The target was the bacterial isochorismatase family protein YecD.

Target sequence: MGKALLVIDMLNDFVDEKGSLYVGEGARKVIPFIKQKIEEFRKEACPVVFVCDSHEKDDREFEMFPPHCISGSWGSEVISELELKKEDKIVKKRRYSAFYGTDLDLYLRERGINELFLVGVCTNICVLYTAKDARERGYSVKIYKDGVASFDKSVHEFALQEMKNTLGCELI

Starting minibinder sequence: SRRRRELEEELADVRMKIRMFEGMIGNAREFLEENGPDAPGAKERAERIEYFNIFLARLRRRERELEAELS

Predicted complex (target, then binder):
Amino acid sequence: MGKALLVIDMLNDFVDEKGSLYVGEGARKVIPFIKQKIEEFRKEACPVVFVCDSHEKDDREFEMFPPHCISGSWGSEVISELELKKEDKIVKKRRYSAFYGTDLDLYLRERGINELFLVGVCTNICVLYTAKDARERGYSVKIYKDGVASFDKSVHEFALQEMKNTLGCELI
Amino acid sequence: SRRRRELEEELADVRMKIRMFEGMIGNAREFLEENGPDAPGAKERAERIEYFNIFLARLRRRERELEAELS
């Protein structure tokens, strides 16, 4: 029975104060917890997958949304506090869900992984949409409450309840 | 209809983005209120509020357009 940690969008543009789409102080507060979980999964030889928003400079999304996480930029890099390693898997995504248009499902299946632990930002967007896609694909999903954050307290709490009550995720 | 469903999906996405900008702007304002304009990081937050309001205005315009078409 295999498990993996998905570290969602802990990127400079979202989580560093100088980032183009800095989410807010709550995103900084979850960093120590996430760092600890990364270390725990590495010690257990369980995969740590960094899910990274990654856009080309001319992405049409930027007509209505600030340019962010442009491939090759500082903004698209995982924050240095989490100490990305060569052995960590990076999944680049261009939309909310880590599964949409990516190799994540294949990567997990090839390794016999059926249990996913989620941390990162934002609880009500990329975390929620990734959890939804994972559940629809038959993964067991656990959300570390102390490892997720969003731009607003009420949408954060709503998303946690949706993942628990509607999607069948476990909040731990 | 297919066209109506596509407009409703875009409207939902636009509304989510509006809420995101409102939240991020609110977080920046709260920081400034709690720490003052001269604190480390305050200038970046003030600039962010101005920048984000540009996109928020575009999104609110698009929201009104979609609401009118769906009415």

Every structure and every effect on binding described here was computed rather than measured.

The first candidate combined D13L, in the binder's first helix, with F55W, in its second. In simulations of the complex, this variant was predicted to bind about as favorably as the starting design. Binder D13 had formed a hydrogen bond with target Y96, whereas leucine, which has no polar group, only grazed it. Tryptophan at position 55 lay against target M64, F65 and P66 just as phenylalanine had, so the larger ring found no new partner. The starting sequence remained the working design.

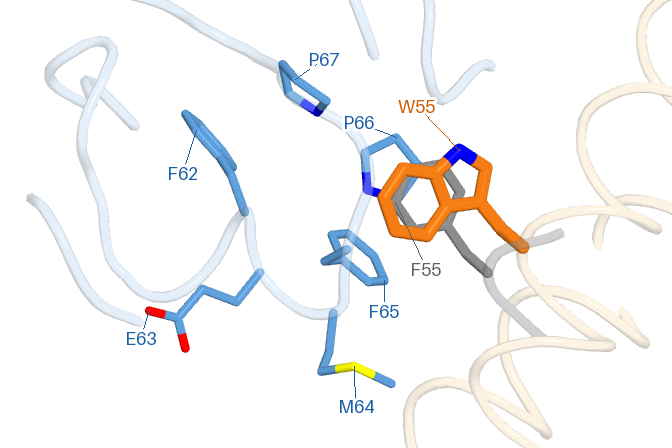
The binder's F55W mutation beside target M64, F65 and P66, with the old side chain in gray, the new one in orange and target residues in blue. In every panel, a dashed line is a polar contact in that particular model; some don't hold up in repeat predictions, and the text doesn't count them.

Next came F52K, in the second helix, and our calculations indicated that it disfavored complex formation. The phenylalanine had rested on target L21 and P66, but lysine left these and only brushed target S20. Binder M24 also lost its contact with target V23, although binder R48 gained packing and a backbone hydrogen bond with target K18. A flexible, charged side chain was probably a poor substitute for a ring on this nonpolar surface, and F52 was kept.

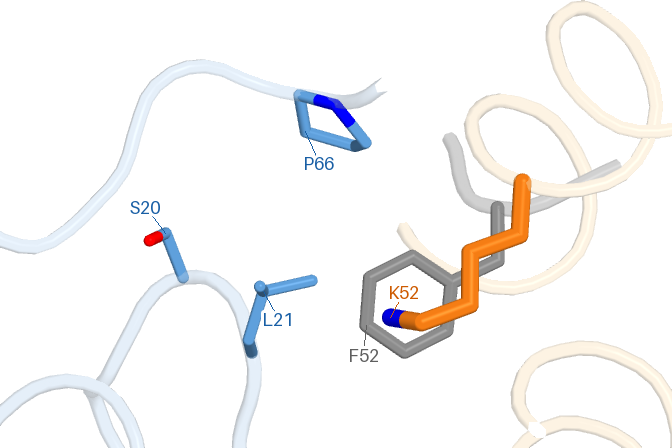
F52K on the binder, with target S20, L21 and P66.

When M20I/F55N was put into the binder, predicted affinity fell sharply. In the first helix, M20 had touched target F151, and isoleucine reached target F65 and I125 as well. In the second, asparagine at position 55 held on to target P66 but gave up M64 and F65. Either the loss of the ring or the fit of a branched side chain at position 20 could have been responsible. Neither mutation was carried forward.

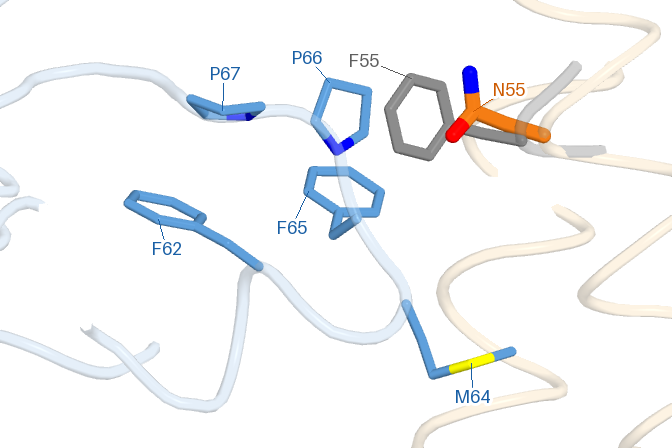
F55N on the binder, near target M64, F65 and P66.

Versus the working design, R58H was predicted to bind about equally well. Arginine at this second-helix position had leaned on target M64, and histidine did the same. The contact seemed to need neither the length of arginine nor its full positive charge. The working design stayed as it was.

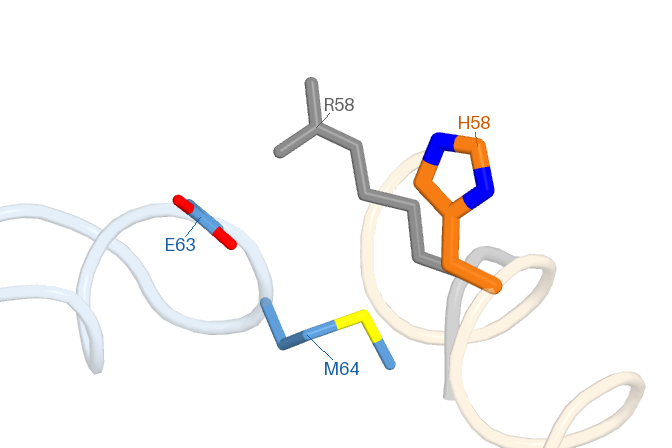
R58H on the binder, with target E63 and M64.

What F55D did to computed binding was to leave it essentially as it was. Aspartate kept the contact with target P66 but lost M64 and F65, and binder Y51 also came away from P66. The contacts did not explain why these losses cost so little. Still, the result showed that the model did not require a ring at position 55, which cast suspicion on M20I in the earlier pair, though aspartate and asparagine need not behave alike. F55 stayed.

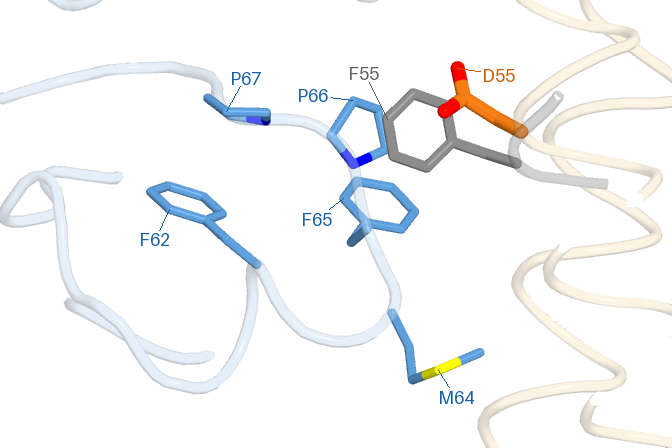
F55D on the binder, beside target M64, F65 and P66.

In simulations of the complex, the K17E/F52Y variant was predicted to bind less favorably than the working design. Binder position 17, in the first helix, still touched target F65 after its charge was reversed. Tyrosine at position 52 stayed on target L21 and formed a hydrogen bond with the backbone of target S20, but it lost P66. The hydrogen bond from binder D13 to target Y96 also disappeared. The new polar contact apparently did not offset the other changes, though the cost could not be assigned to either mutation. Both were dropped.

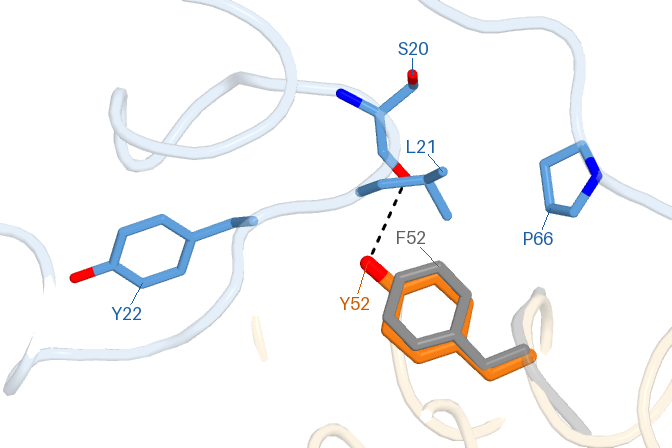
F52Y on the binder, among target S20, L21, Y22 and P66.

Our calculations indicated that M20N/R45Y strongly disfavored complex formation. The complex could not be modelled reliably, so there were no new contacts to interpret. Before the change, binder M20 had lain against target F151, and R45, in the second helix, had formed salt bridges with target E17 and E25. The pair thus made a nonpolar contact residue polar and removed a positive charge facing acidic side chains. Either could have mattered, and the candidate was set aside.

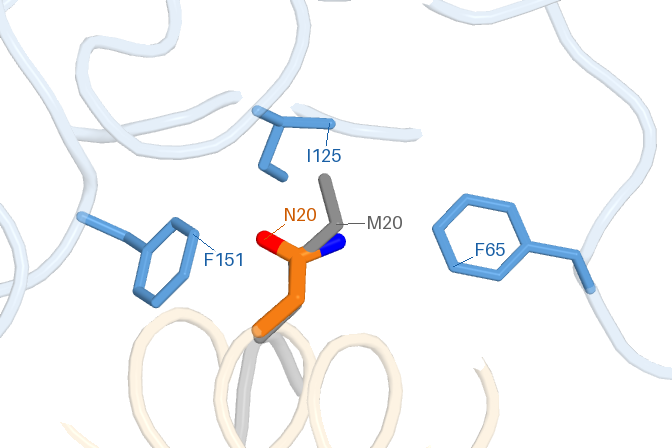
M20N on the binder, with target F65, I125 and F151.

When M24Y/N27Q was introduced into the first helix, modelled affinity dropped steeply. M24 had nestled against target L21 and V23; tyrosine kept L21 but exchanged V23 for F151. N27 had made hydrogen bonds to the backbone of target V23 and F151, and the longer glutamine retained only the bond to V23. Binder R45 lost its salt bridge with target E25, while binder D13 and M20 gained packing on target Y96 and I125, respectively. The larger side chains may have disturbed a close fit, and neither was kept.

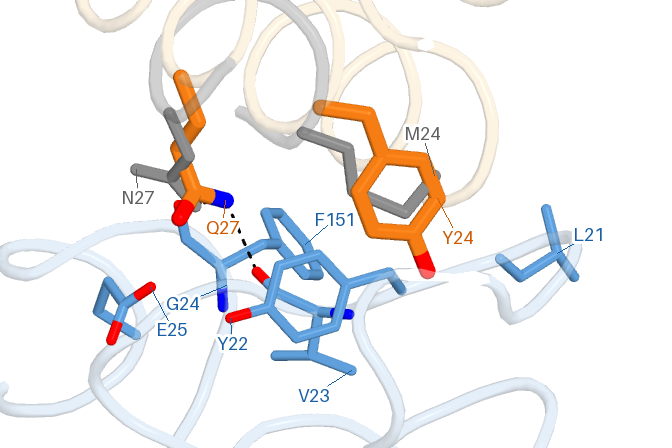
M24Y/N27Q on the binder, near target L21, V23, E25 and F151.

Versus the working design, N27M was expected to bind worse. Methionine settled against target G24 and F151, but it could not reproduce the hydrogen bonds from asparagine to the backbone of target V23 and F151. Because this mutation came alone, it gave more direct evidence that the exposed backbone here was better served by a short amide than by nonpolar contact. N27 was retained.

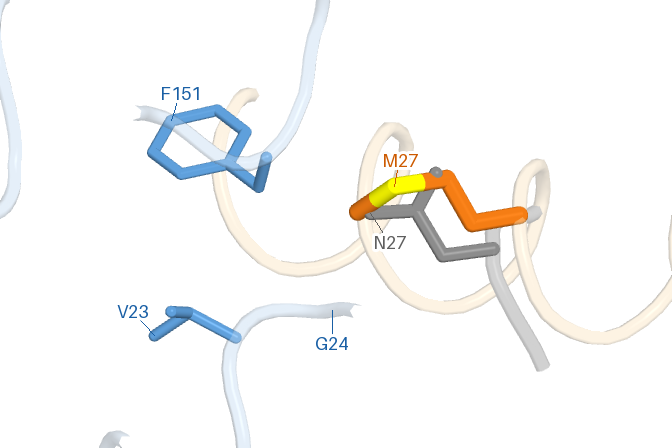
N27M on the binder, with target V23, G24 and F151.

What M16I/R19A did to predicted binding was to strengthen it. Both positions lay in the first helix. Isoleucine preserved the contacts of M16 with target I125 and Y129 and added Y96. R19 had only skimmed target F151, whereas the small alanine sat against it. Farther away, binder E44 gained a salt bridge with target K18. Closer nonpolar packing against the aromatic rings was a plausible reason for the gain, though neither mutation was tested alone. This candidate became the working design.

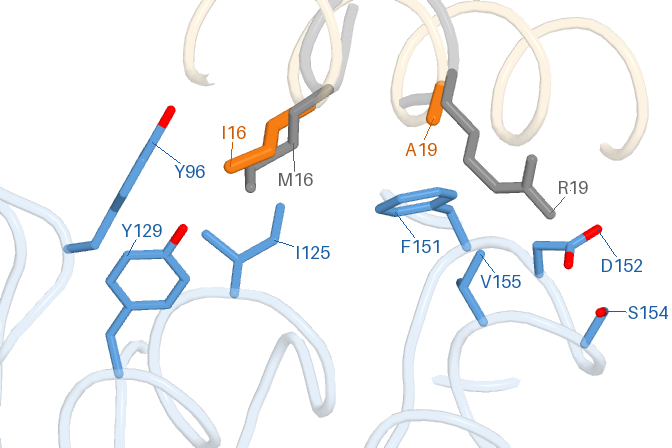
M16I/R19A on the binder, facing target Y96, I125, Y129 and F151.

In simulations of the complex, the M20V/G23A variant was predicted to bind far less favorably than the new working design. Binder M20 by then spanned target F65 and F151, but the shorter valine reached only F151. One helical turn along, alanine pressed on F151 where glycine had hardly met it. Binder K17 gained a hydrogen bond to target Y96, but binder A19 lost F151, and binder M24 and N27 lost their packing and hydrogen bond, respectively, with target V23. The added methyl group may have wedged the helix away, or valine may have filled methionine's space poorly. The pair was discarded.

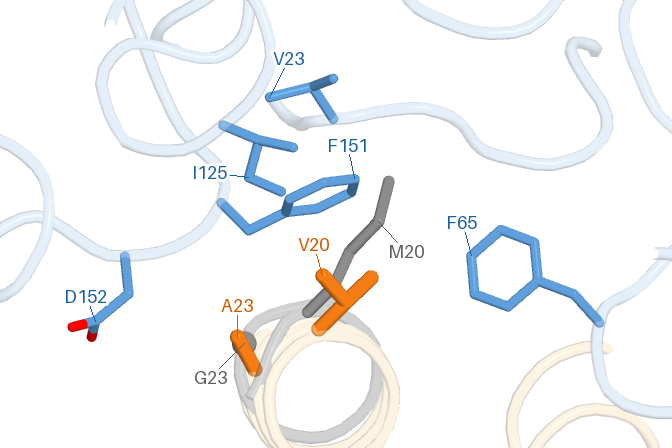
M20V/G23A on the binder, near target V23, F65, I125 and F151.

Our calculations indicated that R58K was roughly neutral toward complex formation. Lysine lay alongside target M64, as arginine and histidine had. Position 58 therefore appeared tolerant of different side chains that could supply this contact, and the working design kept its arginine.

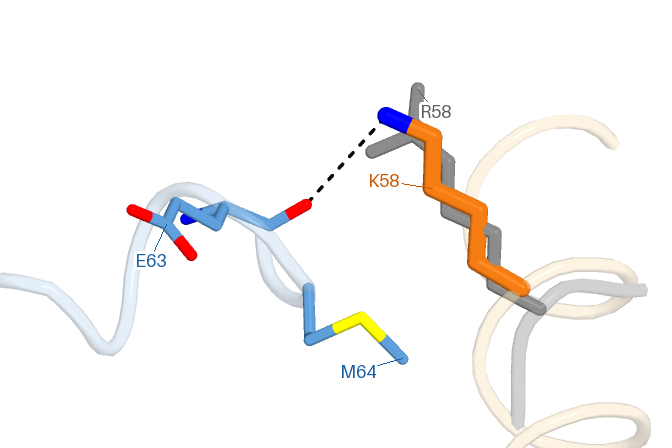
R58K on the binder, beside target E63 and M64.

When Y51E/L59N was put into the second helix, predicted affinity rose. Glutamate maintained the contact that tyrosine had made with target P66. Asparagine stayed against target M64, like leucine before it, and added a hydrogen bond to that residue's backbone. Binder K17 also gained contact with M64, while binder R48 traded a backbone hydrogen bond with target E17 for one with K18 and came to rest on target S20. The bond from N59 was an attractive explanation, since loops often leave backbone groups free, but its effect was not separated from that of Y51E. Both mutations entered the working design.

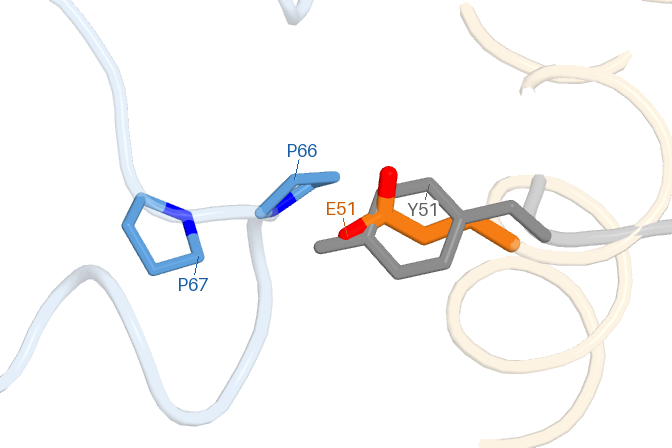
Y51E on the binder, with target P66 and P67.

Versus this working design, M24L was computed to bind about equally well. Leucine at this first-helix position kept target V23 but lost L21, and binder R45 lost its salt bridges with target E17 and E25. The contacts did not account for the unchanged result, though it hinted that those salt bridges were not essential. M24 stayed in place.

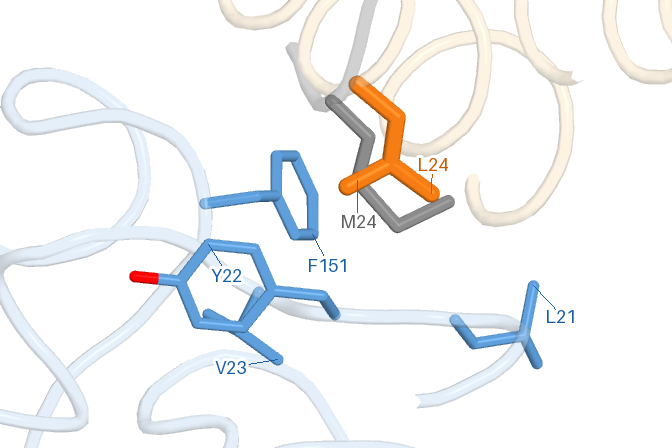
M24L on the binder, among target L21, Y22, V23 and F151.

What E44I did to modelled binding was to strengthen it. In the working design, this second-helix glutamate lay against target K18 but no longer formed the salt bridge seen earlier. Isoleucine touched the same residue, so the contacts alone did not explain the gain. Lysine has a long hydrocarbon stem beneath its charge, and isoleucine may have suited that stem better than an unpaired carboxylate did. The mutation was carried forward.

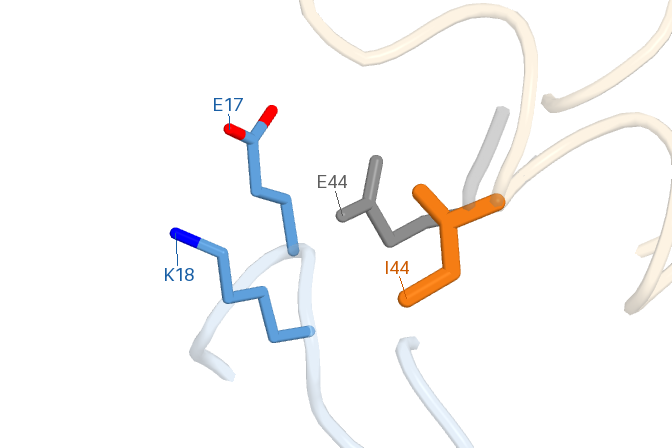
E44I on the binder, beside target E17 and K18.

The best design overall carried M16I/R19A/E44I/Y51E/L59N. It was predicted to bind far better than the starting design, and its interface was modelled with confidence.

Final sequence: SRRRRELEEELADVRIKIAMFEGMIGNAREFLEENGPDAPGAKIRAERIEEFNIFLARNRRRERELEAELS

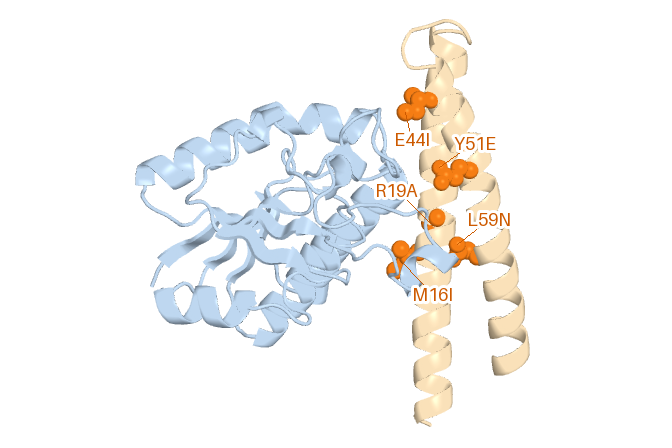
The whole final complex, with the target in pale blue, the binder in pale orange and the side chains that differ from the start as orange spheres.

Taken together, the predictions favored a closely fitted, largely nonpolar face on the binder's first helix. I16 lay against target Y96, I125 and Y129, a small A19 against F151, and M20 between F65 and F151, with glycine retained at position 23. Methionine or leucine served at position 24, beside target V23, while position 27 favored asparagine for its hydrogen bonds to the target backbone. On the second helix, the predictions favored phenylalanine at 52 against target L21 and P66, isoleucine at 44 against target K18, and the E51/N59 pair along the target's M64 to P66 stretch. Positions 55 and 58 appeared more forgiving.

The clearest changes to avoid were lysine at binder position 52 and methionine at 27, each of which weakened predicted binding on its own. Every candidate that replaced M20 fared far worse in the calculations, although each carried a second mutation, and M24Y/N27Q and K17E/F52Y were likewise disfavored only as pairs. Broadly, the predictions favored nonpolar side chains sized to the target's exposed hydrophobic residues, with short amides where its backbone offered hydrogen bonds.